Biochemist: The target is a bacterial STAS domain-containing protein.

Target sequence: MLKITTLIHTESTTFRLEGRLAGPWVQELERCWVSTVDMRKKHPFSVDLSAVTYVDSEGKDLLKKIHQQGATLVASGCLTSSIVKEITQSVRSGERMKGLDGC

Starting binder sequence: QNGYDFILTLFLDDERDLKNYSVEAIRLSDGERFTLEYEEYEKNGRPAFRQIGAYGKSPELKRVAEEYFRLYIQ

Computed backbone of the complex, before any changes:
């Protein structure tokens, strides 16, 4: 199960995800994001991951793409904070010492 | 600014083969809202939608919410 809530404000858009970002639901999120970007090209975008319980590899790839296009990723749990660190680390050039951080 | 906020909610559940959508349009000038609910089904191998709920008083807000759904989902 995945719930996608898109909050469309005049000057910004937030995608709130709840549940599992995995399997066929990754494609559904991509469809929502592409449609929203096409309609609101210059507004800031955020993706709120605080209620996400699991993300598969294709879900991480999509989140990396979304972040690389300028969206802010928001997290408040240990799992989702670790995913955000992984994604932002891969956007930067050079390898981070992620395996040495421990978590 | 177009004078409206929108809340689009997608419920995706493969155990129940359920894809439901909710679109709420909020007029910023007075905070009046109109909510539409849709169910996705398959017709001739393509996604189709039926409106299963409509909640609000303003016919104009209903049209605004319908147009938003058409542009973003259909």
């Amino acid at each position: 199960m995945l719930k996608i809530t898109t909050l469309i404000h005049t000057e910004s858009t937030t995608f709130r995800l709840e549940g599992r970002l995995a399997g066929p639901w990754v494609q559904e999120l991509e469809r929502c994001w592409v449609s929203t970007v096409d309609m609101r090209k210059k507004h800031p975008f955020s993706v709120d991951l605080s209620a996400v319980t699991y993300v598969d590899s294709e879900g991480k790839d999509l989140l990396k793409k979304i972040h690389q296009q300028g969206a802010t990723l928001v997290a408040s749990g240990c799992l989702t904070s670790s995913i955000v660190k992984e994604i932002t680390q891969s956007v930067r050039s050079g390898e981070r010492m992620k395996g040495l951080d421990g978590c | 600014q177009n004078g409206y906020d929108f809340i689009l909610t997608l419920f995706l559940d493969d155990e129940r083969d359920l894809k439901n959508y909710s679109v709420e349009a909020i007029r910023l000038s007075d905070g009046e809202r109109f909510t539409l609910e849709y169910e996705e089904y398959e017709k001739n191998g393509r996604p189709a939608f039926r409106q299963i709920g409509a909640y609000g008083k303003s016919p104009e807000l209903k049209r605004v919410a319908e147009e938003y759904f058409r542009l973003y989902i259909q």

Nothing here rests on measurement: the structures and the effects on binding are all predictions.

What happens when the binder's leucine 10 goes to lysine?

Structural biologist: Predicted affinity stays about the same. Position 10, on the binder's first strand, keeps its backbone hydrogen bond to target Ile4. The lysine adds contact with target Cys32 and a salt bridge to Glu28, but binder Lys19 loses target Glu28 and Trp25, and binder Tyr21 loses its hydrogen bond to target Arg31. Gains and losses may cancel, and the starting design remains the current lead.

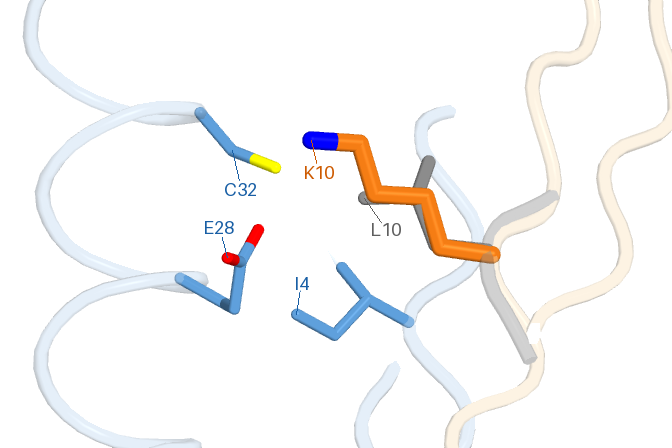
Binder leucine 10 (gray) to lysine (orange), with target Ile4, Glu28 and Cys32 in blue. Each close-up shows one of several predicted models, with close polar atoms joined by dashes; the text goes by what most predictions agree on, which may be fewer bonds.

Biochemist: What about isoleucine 7 to valine, on the same strand?

Structural biologist: That swap is predicted to be tolerated, with no gain. Valine is one carbon smaller but still branched and hydrophobic, and it rests against target Leu7 as isoleucine does. The current lead keeps Ile7.

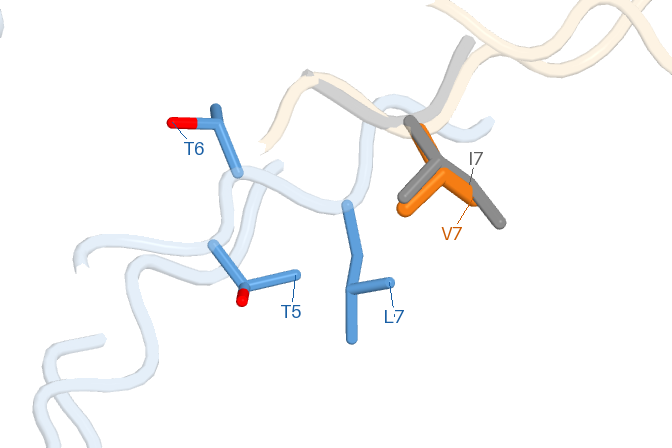
Binder isoleucine 7 to valine, beside target Thr5, Thr6 and Leu7.

Biochemist: And leucine 10 to glutamine?

Structural biologist: Predicted affinity hardly moves, so the swap is not kept. Like leucine, glutamine makes only the backbone hydrogen bond to target Ile4, which needs no particular side chain.

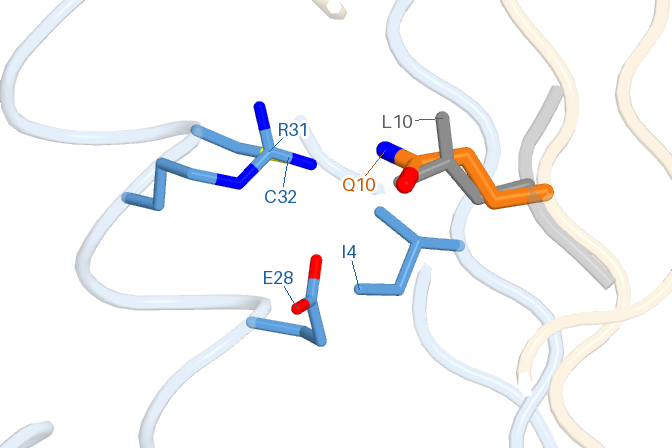
Binder leucine 10 to glutamine, with target Ile4, Glu28, Arg31 and Cys32.

Biochemist: How does aspartate 14 to glutamate fare?

Structural biologist: It is predicted to be neutral, and Asp14 stays. Either acidic side chain lies against target Trp25 from this binder loop. Binder Tyr21 loses its hydrogen bond to target Arg31 at no apparent cost.

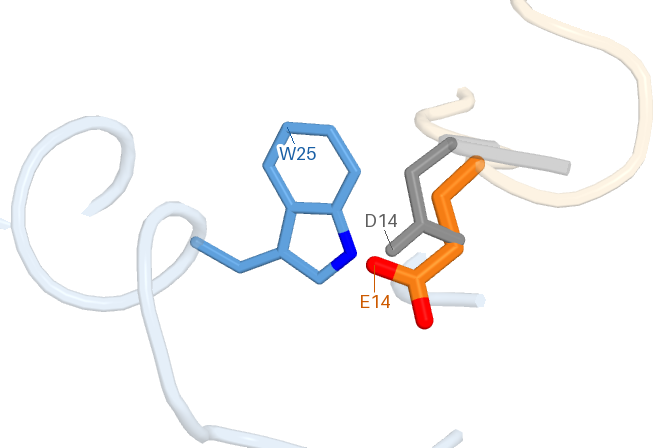
Binder aspartate 14 to glutamate, next to target Trp25.

Biochemist: What does aspartate 5 to tyrosine do?

Structural biologist: Predicted affinity decreases, and the mutant is set aside. Binder Asp5, early in the first strand, sits against target His9 and hydrogen-bonds to it and to the backbone of target Thr10. With tyrosine the binder cannot be placed reliably, so its new contacts are unknown. A bulky ring may be a poor substitute for a small hydrogen-bond acceptor.

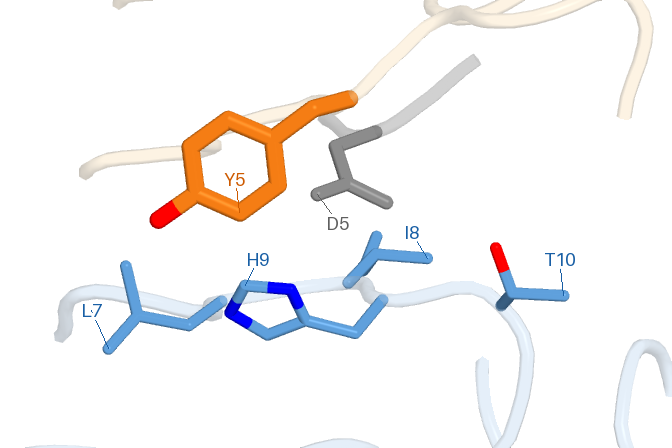
Binder aspartate 5 to tyrosine, with target Leu7, Ile8, His9 and Thr10.

Biochemist: What about leucine 10 to arginine?

Structural biologist: Predicted affinity increases, and this mutant becomes the current lead. Arginine keeps the backbone bond to target Ile4, and its side chain now touches both Ile4, on a target strand, and Cys32, on a target helix. Its length probably lets it span the two. The gain comes even though binder Tyr21 loses its bond to target Arg31 and binder Tyr72 sits less closely against target Ser35.

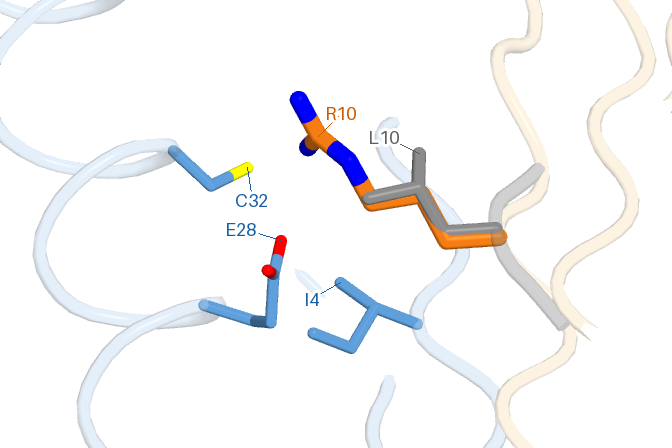
Binder leucine 10 to arginine, with target Ile4, Glu28 and Cys32.

Biochemist: Suppose one mutant combines tyrosine 4 to phenylalanine, aspartate 17 to asparagine and tyrosine 68 to threonine.

Structural biologist: The combination is predicted to be advantageous, and all three swaps join Arg10 in the current lead. They sit on the binder's first strand, second strand and helix, respectively. Position 4 only grazes target Thr10 with either ring, and the other two have no lasting target contact before or after. Binder Tyr72 gains a hydrogen bond to target Arg40, but the swapped residues' own contacts don't explain the result, and no single swap can take the credit.

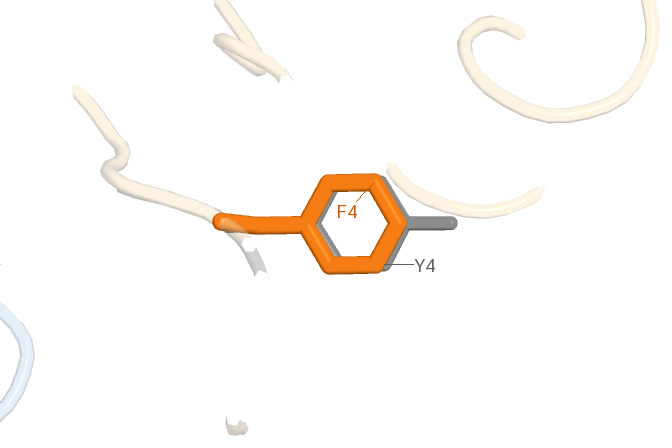
Binder tyrosine 4 to phenylalanine, with no target residue near enough to be drawn.

Biochemist: What happens with arginine 10 to asparagine?

Structural biologist: The swap is predicted to be damaging, so Arg10 stays. Asparagine keeps the contacts with target Ile4 and hydrogen-bonds to Glu28, but no longer reaches Cys32. Binder Tyr72 also trades its contacts with target Ile8, Thr36 and Arg40 for hydrogen bonds to Thr6 and Arg31, while binder Leu8 settles against target Thr6. The shorter reach, the rearrangement or both could be responsible.

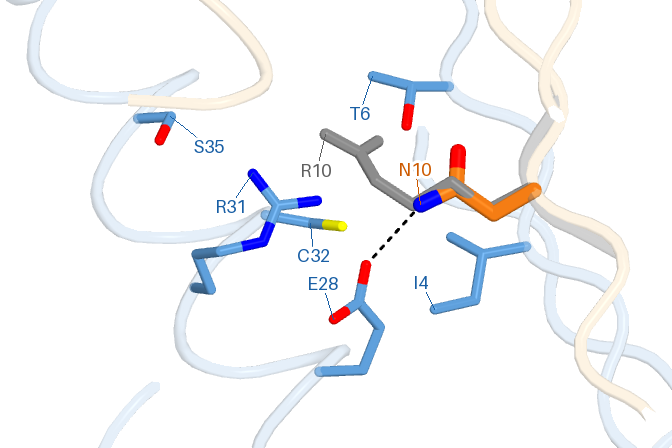
Binder arginine 10 to asparagine, among target residues including Ile4, Glu28 and Cys32.

Biochemist: And threonine 9 to histidine?

Structural biologist: Predicted affinity is essentially unchanged. This first-strand position still touches target Lys3, and histidine also meets target Thr5 and hydrogen-bonds to it. The added contacts bring no evident benefit, and the current lead keeps Thr9.

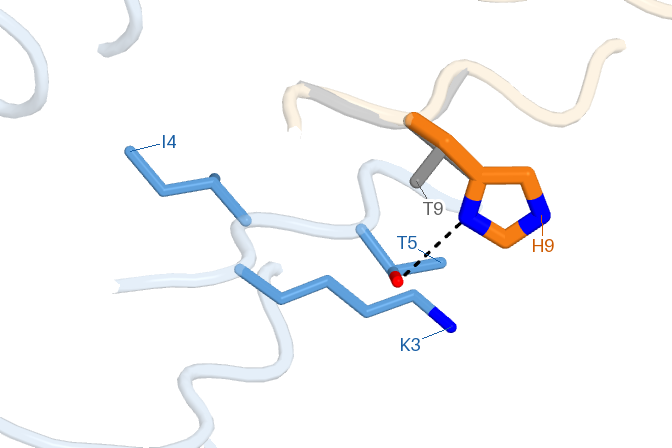
Binder threonine 9 to histidine, beside target Lys3, Ile4 and Thr5.

Biochemist: How about leucine 12 to lysine?

Structural biologist: That decreases predicted affinity and is not kept. Binder Leu12, late in the first strand, makes a backbone hydrogen bond to target Leu2 and nestles among Leu2, Trp25 and Glu28. Lysine retains only the Trp25 contact, and binder Asp14 and Lys19 both come away from that ring. Binder Arg10 gains a salt bridge to target Glu28, apparently without making up the loss. A charged tip probably suits this largely hydrophobic site poorly.

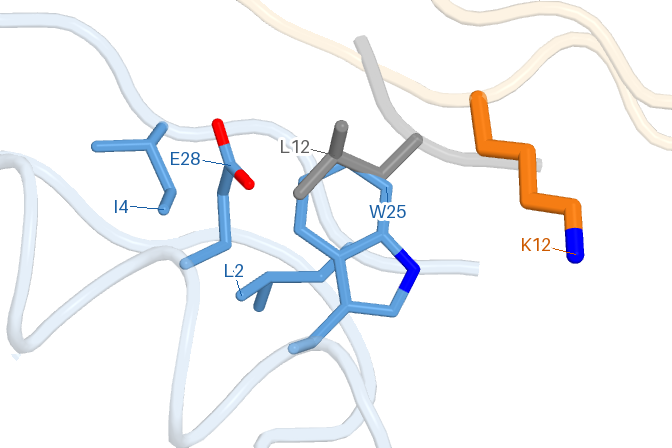
Binder leucine 12 to lysine, with target Leu2, Ile4, Trp25 and Glu28.

Biochemist: What does arginine 10 to tryptophan give?

Structural biologist: It is predicted to be tolerated, about level with the current lead, which keeps Arg10. Tryptophan preserves the backbone bond and the contacts with target Ile4 and Cys32, and extends to Glu28 and Arg31, while binder Phe11 loses touch with target Met1. This suggests that reach matters more than charge: arginine and tryptophan touch both Ile4 and Cys32, whereas the leucine, lysine, glutamine and asparagine side chains miss one or both.

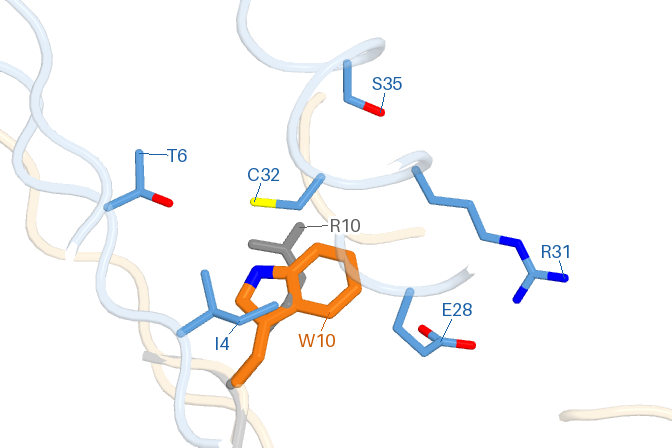
Binder arginine 10 to tryptophan, among target residues including Ile4, Glu28, Arg31 and Cys32.

Biochemist: And phenylalanine 6 to methionine?

Structural biologist: Predicted affinity holds steady, and Phe6 stays. Both hydrophobic residues lie against target Ile8 and pair with its backbone, so the ring seems dispensable at this first-strand position. Elsewhere, binder Leu12 gains contact with target Ile4, while binder Phe11 and Tyr72 let go of target Met1 and Arg40, respectively.

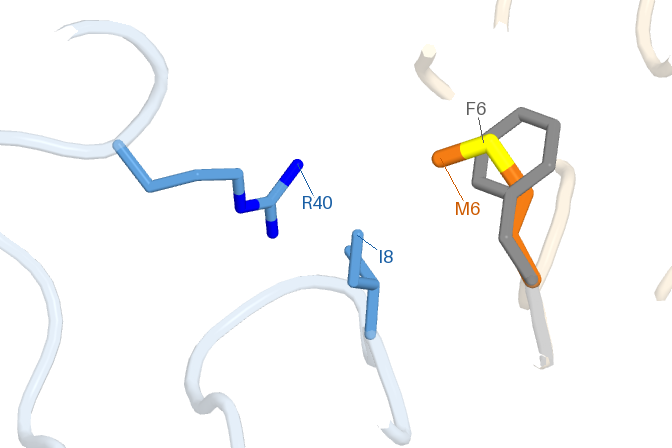
Binder phenylalanine 6 to methionine, with target Ile8 and Arg40.

Biochemist: What does aspartate 5 to tyrosine do in the current lead?

Structural biologist: Predicted affinity decreases sharply, so Asp5 remains. Tyrosine leans on target Ile8 and His9 but lacks aspartate's hydrogen bond to His9, and binder Tyr72 loses its bond to target Arg40. That Arg40 bond also disappears in the tolerated methionine mutant, so the missing His9 bond is the likelier cause.

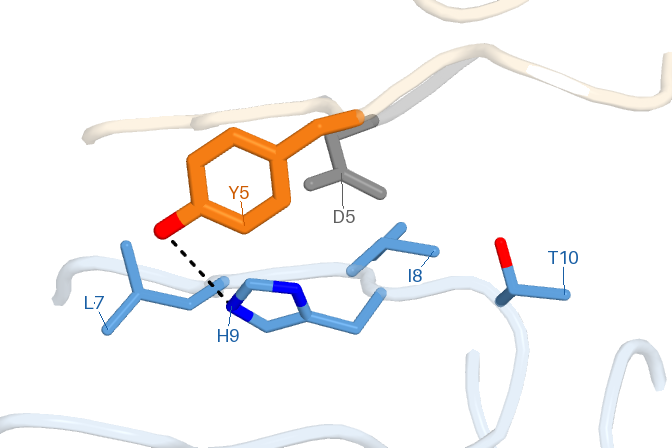
Binder aspartate 5 to tyrosine, beside target Leu7, Ile8, His9 and Thr10.

Biochemist: What about asparagine 2 to histidine?

Structural biologist: No real change in affinity is predicted. Neither residue makes a lasting target contact from this loop near the binder's amino terminus, and the swap is not carried forward.

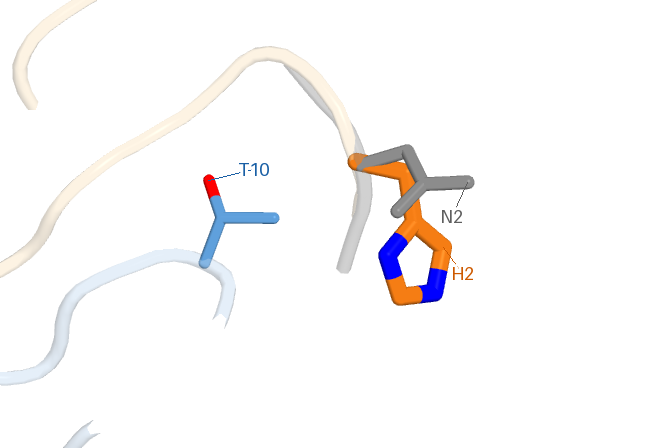
Binder asparagine 2 to histidine, with target Thr10.

Biochemist: How does a mutant with aspartate 5 to glutamate, leucine 12 to arginine and leucine 71 to phenylalanine fare?

Structural biologist: Together they are predicted to be damaging, and none is kept. Binder Glu5 preserves the hydrogen bond to target His9, and Phe71, on the binder's helix, touches target Met39 as leucine does. Binder Arg12 keeps the backbone bond and the target Trp25 contact and forms a salt bridge to Glu28, but it loses side-chain contact with target Leu2 and brings its positive charge near target Arg31. Binder Lys19 loses target Trp25 and Glu28, and binder Tyr72 loses its backbone hydrogen bond to target Ser35. Position 12 is a plausible cause, though this mutant doesn't isolate it.

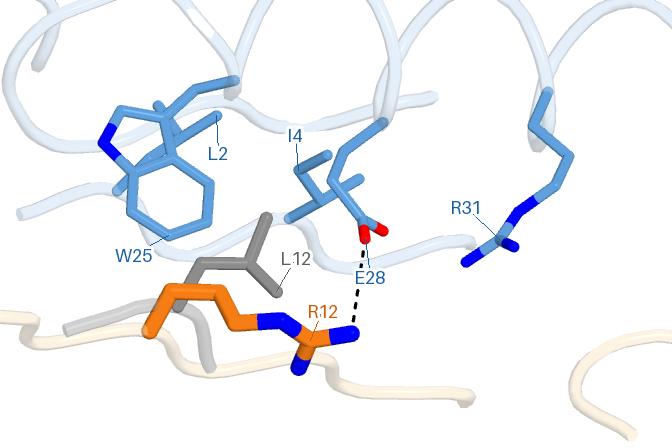
Binder leucine 12 to arginine, with target Leu2, Ile4, Trp25, Glu28 and Arg31.

Biochemist: And leucine 12 to histidine with aspartate 14 to arginine and tyrosine 72 to aspartate?

Structural biologist: Predicted affinity decreases greatly, and the current lead stands. Tyr72, on the binder's helix, lies against target Ile8, Thr36 and Met39 and bonds to Ser35 and Arg40, whereas the small, charged aspartate merely brushes Ser35. Binder His12 keeps its backbone bond, but its side chain leaves target Leu2. Binder Arg14 touches target Pro24 as well as Trp25, while binder Lys19 loses target Trp25 and Glu28. Lost hydrophobic contact at both ends of the interface may explain the drop, but the swaps' shares can't be separated.

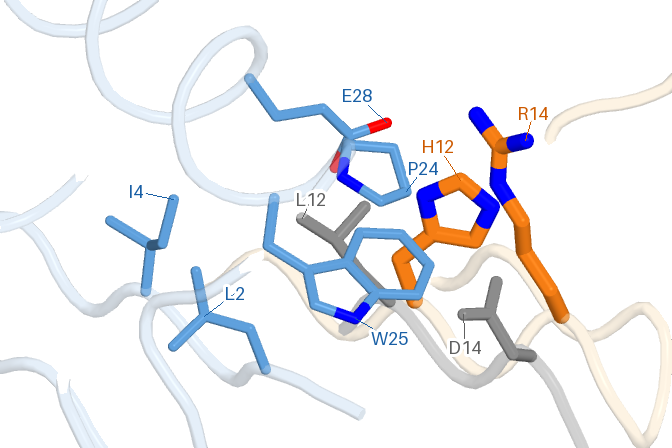
Binder leucine 12 to histidine and aspartate 14 to arginine, with target Leu2, Ile4, Pro24, Trp25 and Glu28.

Biochemist: What about leucine 8 to glycine, arginine 10 to glutamate and aspartate 14 to leucine?

Structural biologist: This set is predicted to be severely damaging and is dropped. In the current lead, binder Leu8 pairs with the backbone of target Thr6 and touches Ile8, binder Arg10 spans target Ile4 and Cys32, and binder Asp14 meets target Trp25. The mutant yields no trustworthy arrangement of the complex. Glycine might loosen the strand, and glutamate might repel target Glu28, but both ideas are conjecture.

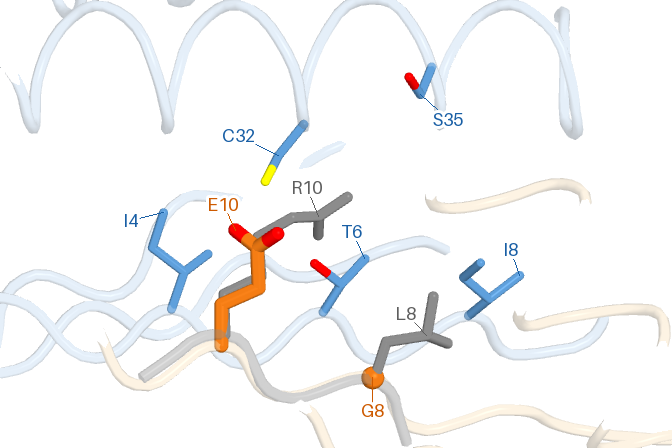
Binder arginine 10 to glutamate and leucine 8 to glycine, with target Ile4, Thr6, Ile8, Cys32 and Ser35.

Biochemist: What happens with aspartate 5 to tyrosine, leucine 12 to valine and tyrosine 72 to serine?

Structural biologist: There is a large decrease in predicted affinity, so none is adopted. The binder is modelled in a different position altogether. Its residue 5 moves from target His9 to Pro24 and Trp25. Its residue 12 leaves the site around target Leu2 to pair with the backbone of Thr6 and Ile8 and touch Leu7, and its Ser72 only skims target Lys3. Changing three anchoring residues at once probably removes what holds the strand in its original alignment.

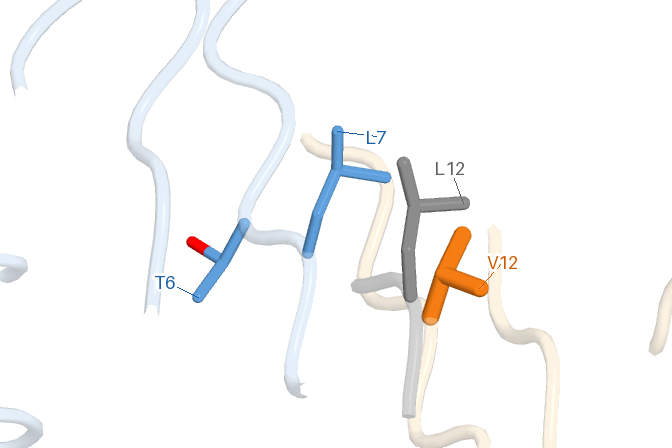
Binder leucine 12 to valine near target Thr6 and Leu7, with the old binder laid onto the new pose.

Biochemist: And leucine 12 to phenylalanine?

Structural biologist: Predicted affinity increases, making this mutant the current lead. Phenylalanine keeps the backbone bond to target Leu2 and the same neighbors, Leu2, Trp25 and Glu28, while binder Tyr72 loses its bond to target Arg40. No new partner explains the gain, but a larger, nonpolar ring may fill the space beside target Trp25 more fully.

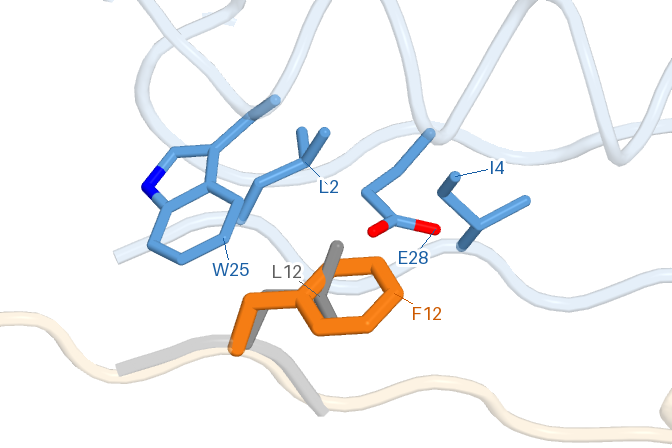
Binder leucine 12 to phenylalanine, with target Leu2, Ile4, Trp25 and Glu28.

Biochemist: Which design comes out best overall?

Structural biologist: That one, with predicted affinity far above the start. It carries tyrosine 4 to phenylalanine, leucine 10 to arginine, leucine 12 to phenylalanine, aspartate 17 to asparagine and tyrosine 68 to threonine.

Final binder sequence: QNGFDFILTRFFDDERNLKNYSVEAIRLSDGERFTLEYEEYEKNGRPAFRQIGAYGKSPELKRVAEETFRLYIQ

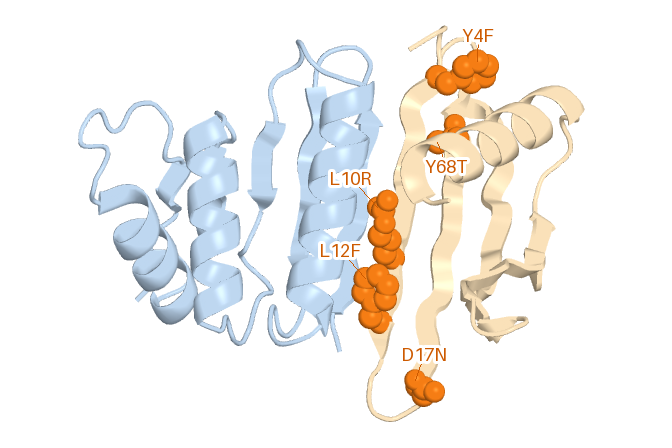
The whole final complex, with the target pale blue, the binder pale orange and the side chains that differ from the start as orange spheres.

Biochemist: So what does this target want from a binder?

Structural biologist: The predictions favor a strand that pairs with the target's own, through backbone bonds from binder positions 6, 8, 10 and 12 to target Ile8, Thr6, Ile4 and Leu2. At binder position 5 they favor a hydrogen-bond partner for target His9, such as aspartate. Position 10 does best with a long or large side chain, arginine or tryptophan, reaching toward target Ile4 and Cys32, though in the final model arginine's side chain retains only the Cys32 contact. Position 12 does best with a large hydrophobic group against target Leu2 and Trp25, with phenylalanine ahead of leucine.

Around that strand, binder Asp14 and Lys19 flank target Trp25, with Lys19 also forming a salt bridge to target Glu28. Binder Leu71 and Tyr72 cover target Met39, and the tyrosine extends to target Ile8, Ser35 and Thr36. Binder positions 2, 6, 7, 9 and 14 each tolerate the single swap tried there.

The predictions argue against tyrosine at 5, asparagine at 10 and lysine at 12. Less certainly, because they appear only in combinations, they also argue against arginine, histidine or valine at 12, glycine at 8, glutamate at 10 and a small polar residue at 72.